# Tuning a nanobody against a LIM domain

An arginine sits in a short loop between two cysteines of the target, a LIM zinc-binding domain-containing protein from Eumetazoa, and the nanobody followed here meets both its side chain and its backbone. Each effect described comes from a model's scoring of a predicted interface, so structures and outcomes are computed, not measured.

Target: MPFTPAPQKKCQRCAKSVYQAEEKKDSNGKPWHKSCFTCTDCKKGLDSTTLTMHDDDIYCKSCYGKNYGPKGYGFGGGAGALTRTQ

Starting nanobody: EVQLVESGGGLVQPGGSLTLSCAASGFTFRINTLAWYRQAPGKKRELVAGINLFLATLYMDSVKGRFTISRDNAKNSVYLQMNSLRAEDTAVYYCATYRGSAITEESLIKYMKLWGQGTLVTVSS

A model of the two together, with the target as the first chain:
Amino acid sequence: MPFTPAPQKKCQRCAKSVYQAEEKKDSNGKPWHKSCFTCTDCKKGLDSTTLTMHDDDIYCKSCYGKNYGPKGYGFGGGAGALTRTQ
Amino acid sequence: EVQLVESGGGLVQPGGSLTLSCAASGFTFRINTLAWYRQAPGKKRELVAGINLFLATLYMDSVKGRFTISRDNAKNSVYLQMNSLRAEDTAVYYCATYRGSAITEESLIKYMKLWGQGTLVTVSS
């Protein structure tokens, strides 16, 4: 008889159930699988010290800065100005 | 010029099938989540289905088992296969996209930035 927790949470990235032992939470408390807790752009693994967020999605600080940063580096690169991609 | 262009709409009898296509122009899909929405006359636009770059899918209950979303990144396109069509499926269908991977009902409603112009699907007996 398999033991399966009663899942109520769906991973933000894959939409499949997240068990408590495999759960990471982002800064807004939303659930992710550990394996899905990677930068959306570069796929680098994230933790609480390396995580940044944009539009309820997760990024490493380097990719966040390039695309959404307030200084000219990410801001002036036009990457955030590209349609669809911001 | 950056845009999404839908095609494949038309008139179909109840129980029939249609395939909608949505092609990106002026950009290529990278880390995009894409979705289909529909708006019947006099009603609010509603989510139908979504798919992210990891091929995770989300369907609204009203279309589960009848509609299938898919994407072909090499063709910069997303598709909606609609089977077992009903009169209540009559609407203008829109595709939309945003840059990100989150695939929840909330994210698909909240963050879409680029929208197509729509394609009309009419299901009439």

Numbering runs sequentially along each chain, not by an antibody scheme. The arginine is target Arg13, contacted by binder Asn52 and Phe54 in CDR2 and by Ser101 and Ile103 in CDR3. The site also includes target Thr40 and Asp41 and an acidic run, Asp55 to Asp57. Each step makes one change to the incumbent, the best design so far.

## Step 1: Ile31His

Ile31His, in CDR1, scores above the starting design and becomes the incumbent. Isoleucine rests against target Thr40, whereas histidine lies against target Asp41 and hydrogen-bonds to it. A ring that can donate a hydrogen bond plausibly suits this acidic neighbour better than a hydrocarbon does.

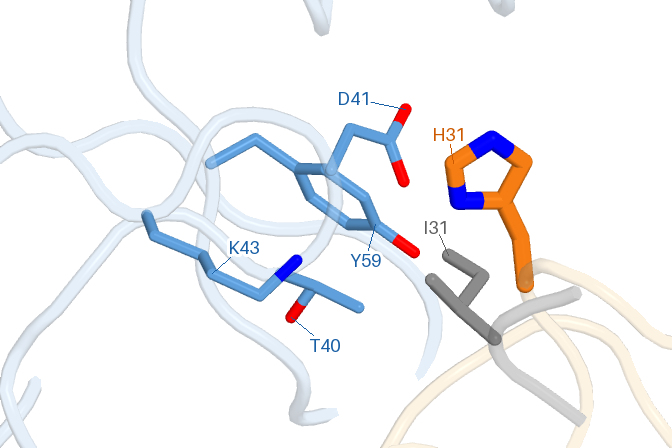
Ile31His, with the old side chain gray, the new one orange, and target Thr40, Asp41, Lys43 and Tyr59 blue. Here and below, any dashes link polar atoms that lie close in one sampled model; the text follows the consensus of the predictions, so the two can differ.

## Step 2: Ser101Ile

With Ser101Ile in CDR3, the design scores far below the incumbent, so serine stays. Serine nestles against target Arg13 and hydrogen-bonds to Arg13, Thr40 and Asp57, while its backbone also bonds to Asp57. The variant cannot be placed on the target with confidence. Either the lost hydroxyl or the added bulk could be responsible.

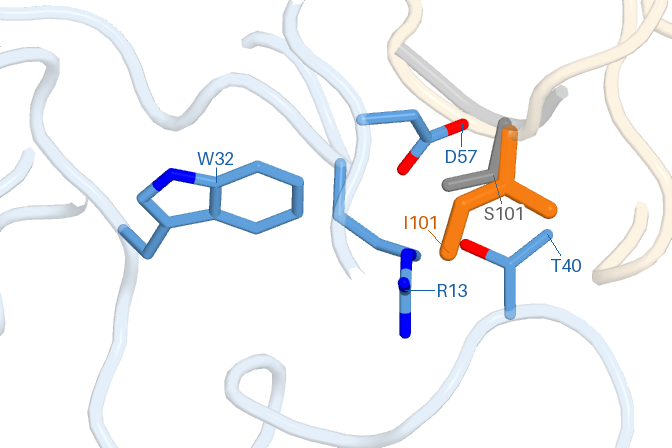
Ser101Ile laid onto the earlier design's pose, with target Arg13, Trp32, Thr40 and Asp57.

## Step 3: Arg99Asn

The CDR3 change Arg99Asn scores below the incumbent and is dropped. Arginine forms a salt bridge with target Asp41 and hydrogen bonds with Asn67 and Tyr68. Asparagine only grazes target Tyr59, Tyr68, Gly80 and Leu82; the binder shifts, and its Ser101 no longer rests against target Arg13. The short, neutral amide probably lacks the reach and charge that suit this spot.

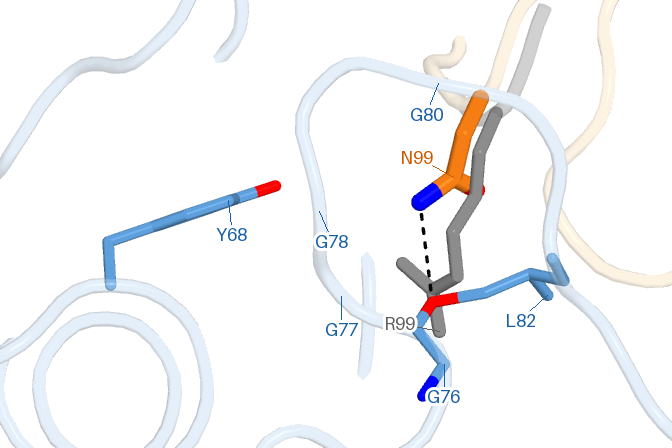
Arg99Asn, with the old binder laid onto the new pose near target Tyr68, Gly80 and Leu82.

## Step 4: Ser101Ala

Ser101Ala scores about level with the incumbent, which stays. Alanine keeps the backbone hydrogen bond to target Asp57 but gives up serine's side-chain contacts. Elsewhere, binder Ala102 gains contact with target Asp56, while binder His31 lets go of target Asp41 and binder Arg99 loses its bond to target Asn67. The hydroxyl appears dispensable, which points to bulk as isoleucine's problem.

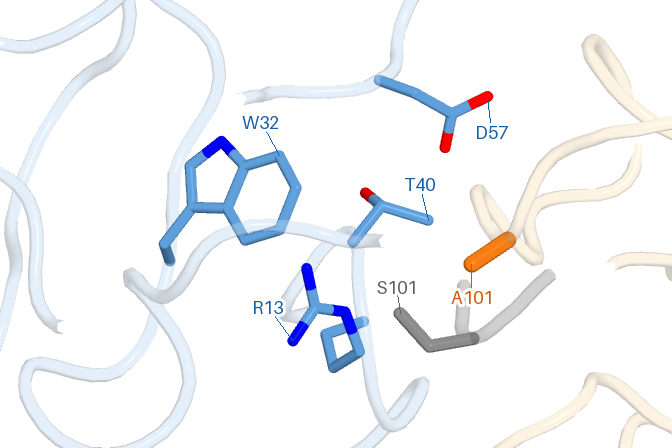
Ser101Ala among target Arg13, Trp32, Thr40 and Asp57.

## Step 5: Ile103Thr

Further along CDR3, Ile103Thr scores below the incumbent and is not kept. Both residues pair backbone to backbone with target Gln12. Threonine trades isoleucine's packing against target Arg13 and Cys14 for a hydrogen bond to the Arg13 backbone, and binder Ser101 loses its bond to target Thr40. The new polar contact apparently does not repay the lost nonpolar one.

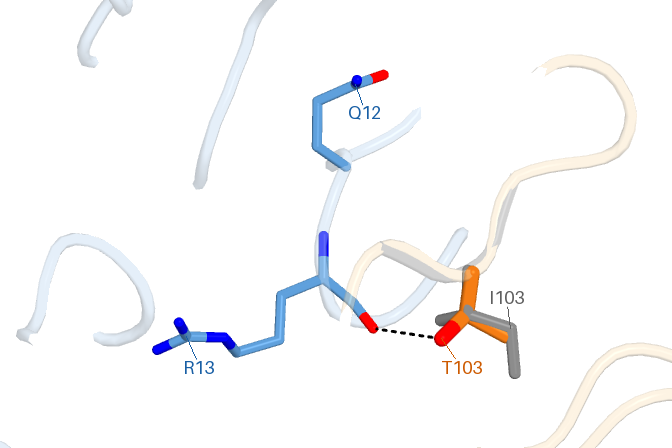
Ile103Thr, with the old binder laid onto the new pose beside target Gln12 and Arg13.

## Step 6: Arg99Tyr

Arg99Tyr brings the score below the incumbent's, so arginine remains. Tyrosine touches target Asp41 and hydrogen-bonds to it, but the salt bridge and the bonds to target Asn67 and Tyr68 are gone. So is a salt bridge between binder Lys110 and target Asp56. With a small and a large neutral residue both falling short, arginine's charge and far-reaching donors seem to matter.

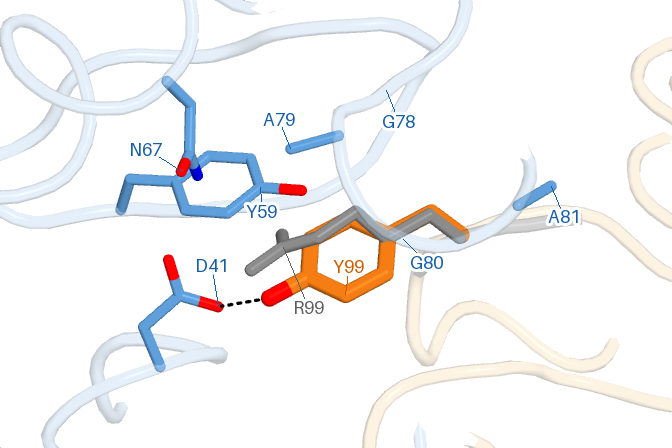
Arg99Tyr, with the old binder laid onto the new pose near target Asp41, Tyr59 and Asn67.

## Step 7: Asn32His

In CDR1, Asn32His leaves the score essentially unchanged and is not adopted. Neither residue makes lasting contact with the target. The neighbouring binder His31 loses its contacts with target Asp41 at no evident cost, as in step 4, so those contacts may not fully explain the gain in step 1.

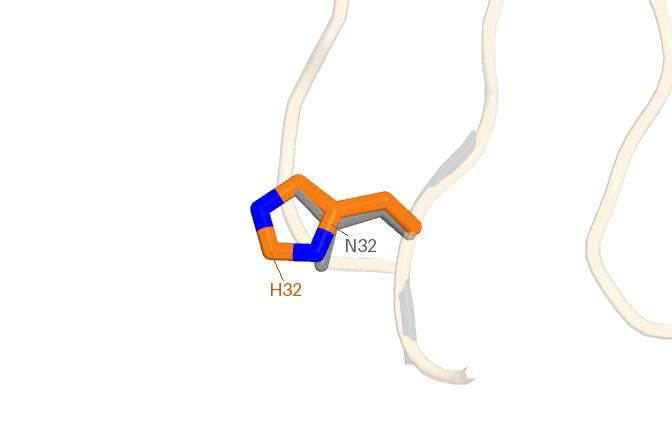
Asn32His, with no target residue close enough to draw.

## Step 8: Ile103Ser

Ile103Ser scores far below the incumbent and is discarded. Where isoleucine lies against target Arg13 and Cys14, the serine variant yields no reliable arrangement to inspect. The order of isoleucine, then threonine, then serine follows shrinking nonpolar surface, which suggests that packing is this side chain's job.

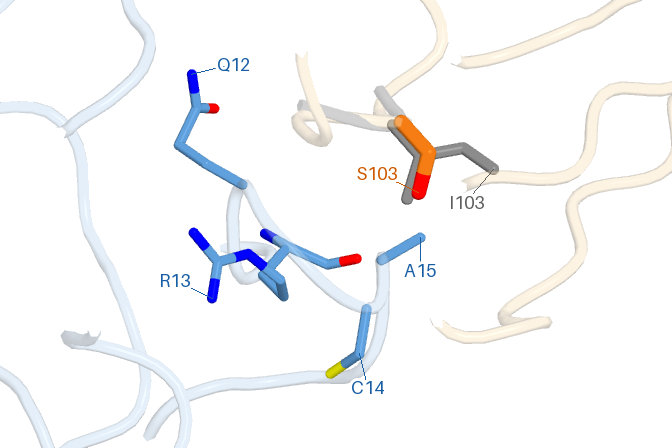
Ile103Ser laid onto the earlier design's pose, with target Gln12, Arg13, Cys14 and Ala15.

## Step 9: Asn52Trp

A design carrying Asn52Trp in CDR2 scores far below the incumbent, and asparagine is retained. Asparagine hydrogen-bonds to the backbone of target Arg13; with tryptophan, the prediction settles on no trustworthy pose. The large indole probably cannot fit where a compact amide approaches the main chain, though this change cannot separate crowding from loss of the bond.

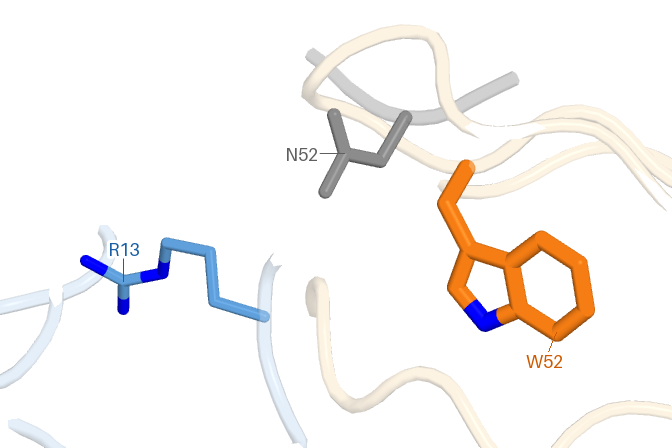
Asn52Trp beside target Arg13.

## Step 10: Tyr98Arg

Tyr98Arg, near the start of CDR3, scores above the incumbent and is carried forward with His31. Tyrosine only brushes target Asp57, whereas arginine forms a salt bridge with it and hydrogen-bonds to the backbone of target Asp55. Positive charge facing the acidic run likely explains the gain. It comes despite lost links from binder Arg99, Ser101 and Lys110 to target Tyr68, Thr40 and Asp56, respectively.

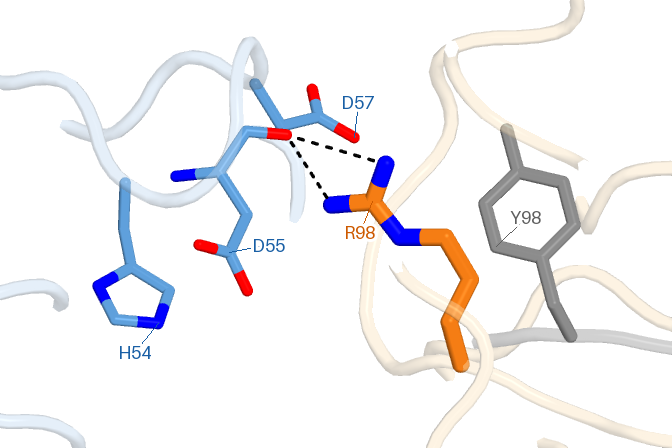
Tyr98Arg with target His54, Asp55 and Asp57.

## Step 11: Ser101Gly

Ser101Gly scores on a par with the new incumbent, which keeps its place. Glycine loses the side-chain contacts with target Arg13 and Asp57 but preserves the backbone bond to Asp57. Binder Phe54 and Ala102 pick up contacts with target Thr40 and Asp56, respectively. As with alanine, the main chain seems to be enough here.

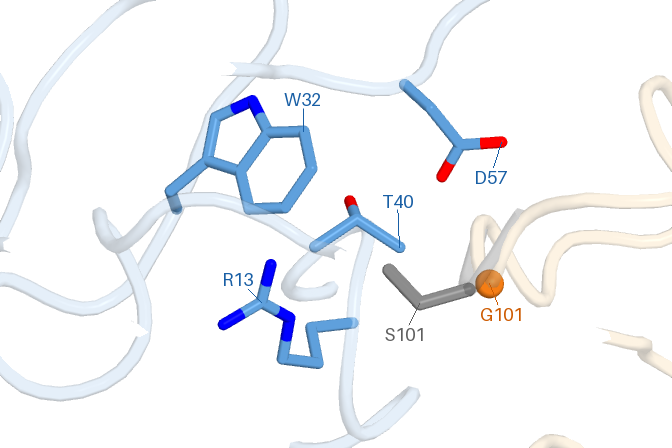
Ser101Gly with target Arg13, Trp32, Thr40 and Asp57.

## Step 12: Ser101Thr

With Ser101Thr, the score falls below the incumbent's, and the change is rejected. Threonine reproduces serine's contacts with target Arg13 and Asp57, so these do not explain the drop. Elsewhere, binder Leu53 comes away from target Thr40, and binder Arg99 stops leaning on target Asn67. The extra methyl group may nudge the surrounding loops out of place.

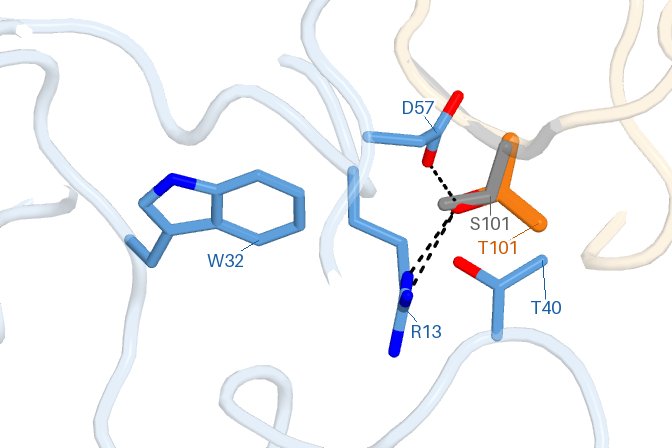
Ser101Thr among target Arg13, Trp32, Thr40 and Asp57.

## Step 13: Ala102Asn

The CDR3 change Ala102Asn scores above the incumbent and joins His31 and Arg98. Alanine offers only a backbone hydrogen bond to target Asp57. Asparagine keeps it, lies against target Gln12, and hydrogen-bonds to both Gln12 and the backbone of target Asp56. An amide can donate and accept hydrogen bonds, which probably helps it bridge the Arg13 loop and the acidic run.

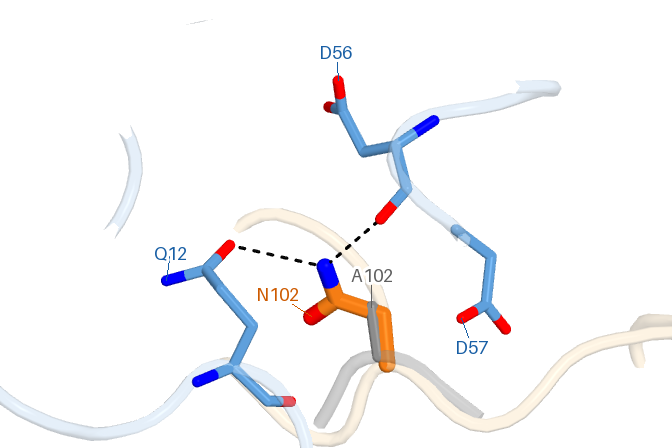
Ala102Asn with target Gln12, Asp56 and Asp57.

## Step 14: Leu53Ser

Leu53Ser, in CDR2, scores much the same as the incumbent, and leucine stays. Leucine's contact with target Thr40 disappears, and serine finds no steady partner. Binder Phe54 now touches Thr40, so either it compensates or the leucine contact contributes little.

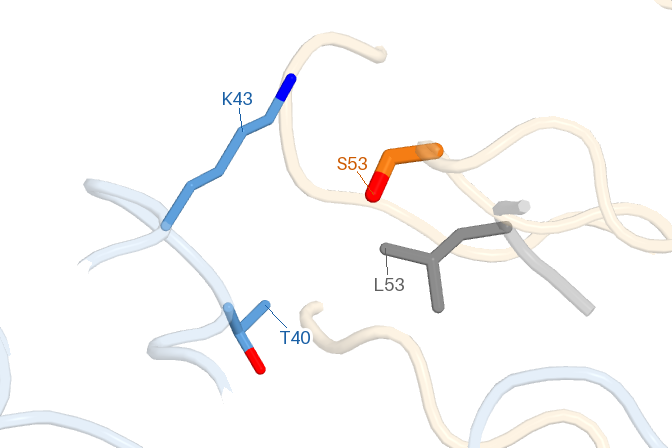
Leu53Ser near target Thr40 and Lys43.

## Step 15: Asn102Tyr

Asn102Tyr sends the score far below the incumbent's and is set aside. Tyrosine still bonds to target Gln12 and Asp57, but presses against Asp56 instead of bonding to its backbone. The binder moves, and its Leu53, Arg98 and Ile103 lose contacts with target Thr40, Asp55 and Ala15, respectively, although binder Arg99 regains its bond to target Tyr68. The ring seems too large to fit without disturbing the wider interface.

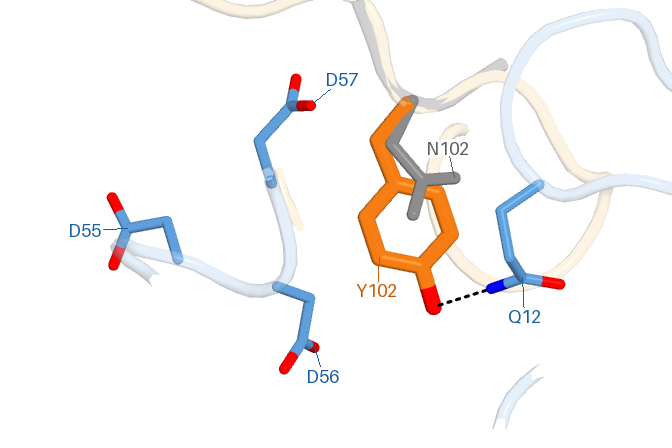
Asn102Tyr with target Gln12, Asp55, Asp56 and Asp57.

## Step 16: Gly26Ala

Gly26Ala in CDR1 scores roughly even with the incumbent and is not taken up. Neither residue holds a contact with the target. Binder Val2 and Phe27 newly touch target Leu82, and binder Arg99 touches target Gly80. These partners lie in the target's glycine-rich tail, whose likely flexibility may make such contacts worth little.

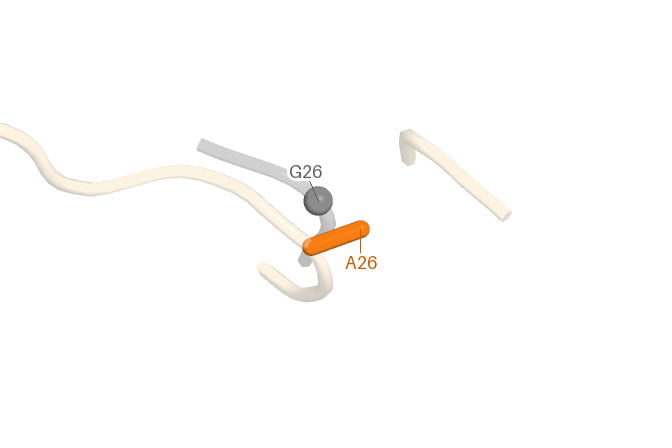
Gly26Ala, with no target residue near enough to show.

## Step 17: Ser101Tyr

The Ser101Tyr variant scores far below the incumbent, which stands. Tyrosine keeps the backbone bond to target Asp57, lies against Arg13 and Thr40, and bonds to the Thr40 backbone, but loses serine's side-chain bonds. Binder Asn102 gains contact with target Asp56, while binder Leu53 parts from target Thr40. Since glycine and alanine manage without serine's bonds, bulk is the likelier cause.

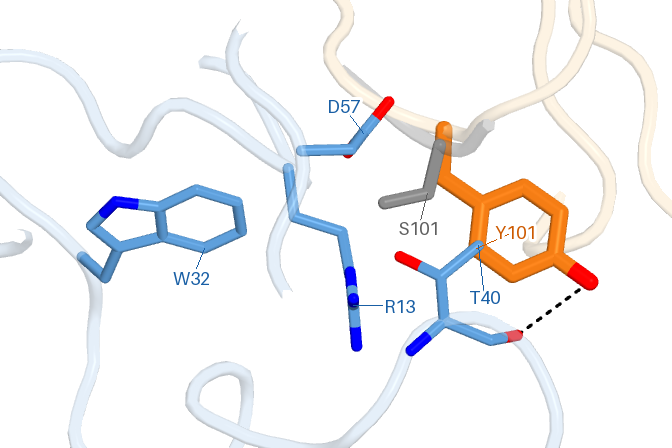
Ser101Tyr with target Arg13, Trp32, Thr40 and Asp57.

## The design with Ile31His, Tyr98Arg and Ala102Asn

The best design overall is the one from step 13. It scores far above the start, and its interface is predicted with confidence.

Final nanobody: EVQLVESGGGLVQPGGSLTLSCAASGFTFRHNTLAWYRQAPGKKRELVAGINLFLATLYMDSVKGRFTISRDNAKNSVYLQMNSLRAEDTAVYYCATRRGSNITEESLIKYMKLWGQGTLVTVSS

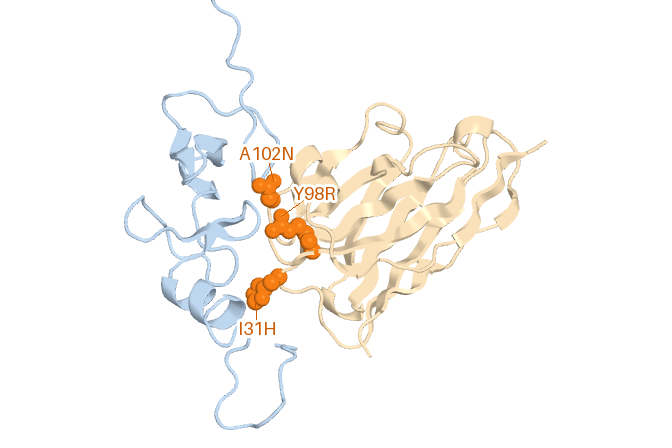
The whole final complex, with the target pale blue, the binder pale orange, and the side chains changed by Ile31His, Tyr98Arg and Ala102Asn as orange spheres.

Not every contact seen along the way persists. In the final model, binder His31 rests on target Asp41 without the hydrogen bond, and binder Arg98 keeps its bond to the target Asp55 backbone but not its salt bridge with Asp57. Binder Tyr111 lies across target Asp55 and Asp56, and binder Lys113 forms a salt bridge with Asp55.

## What this target wants

The predictions favor a binder whose CDR3 spans the Arg13 loop and the acidic run, with backbone hydrogen bonds from positions 101 and 102 to target Asp57 and from 103 to target Gln12. On that frame, they prefer a nonpolar isoleucine at 103, a compact amide at 102, and a very small residue at 101, whether serine, alanine or glycine. Facing the target's aspartates, they favor arginine at binder positions 98 and 99 and histidine over isoleucine at 31. In CDR2, they support keeping Asn52 against the backbone of target Arg13.

The predictions count against branched or bulky side chains at binder position 101, large aromatic rings at 52 and 102, small polar residues at 103, and neutral replacements at 99. The changes tried at 26, 32 and 53 make little difference. At the centre of this site, predicted binding appears to depend more on a side chain's fit than on how many hydrogen bonds it offers.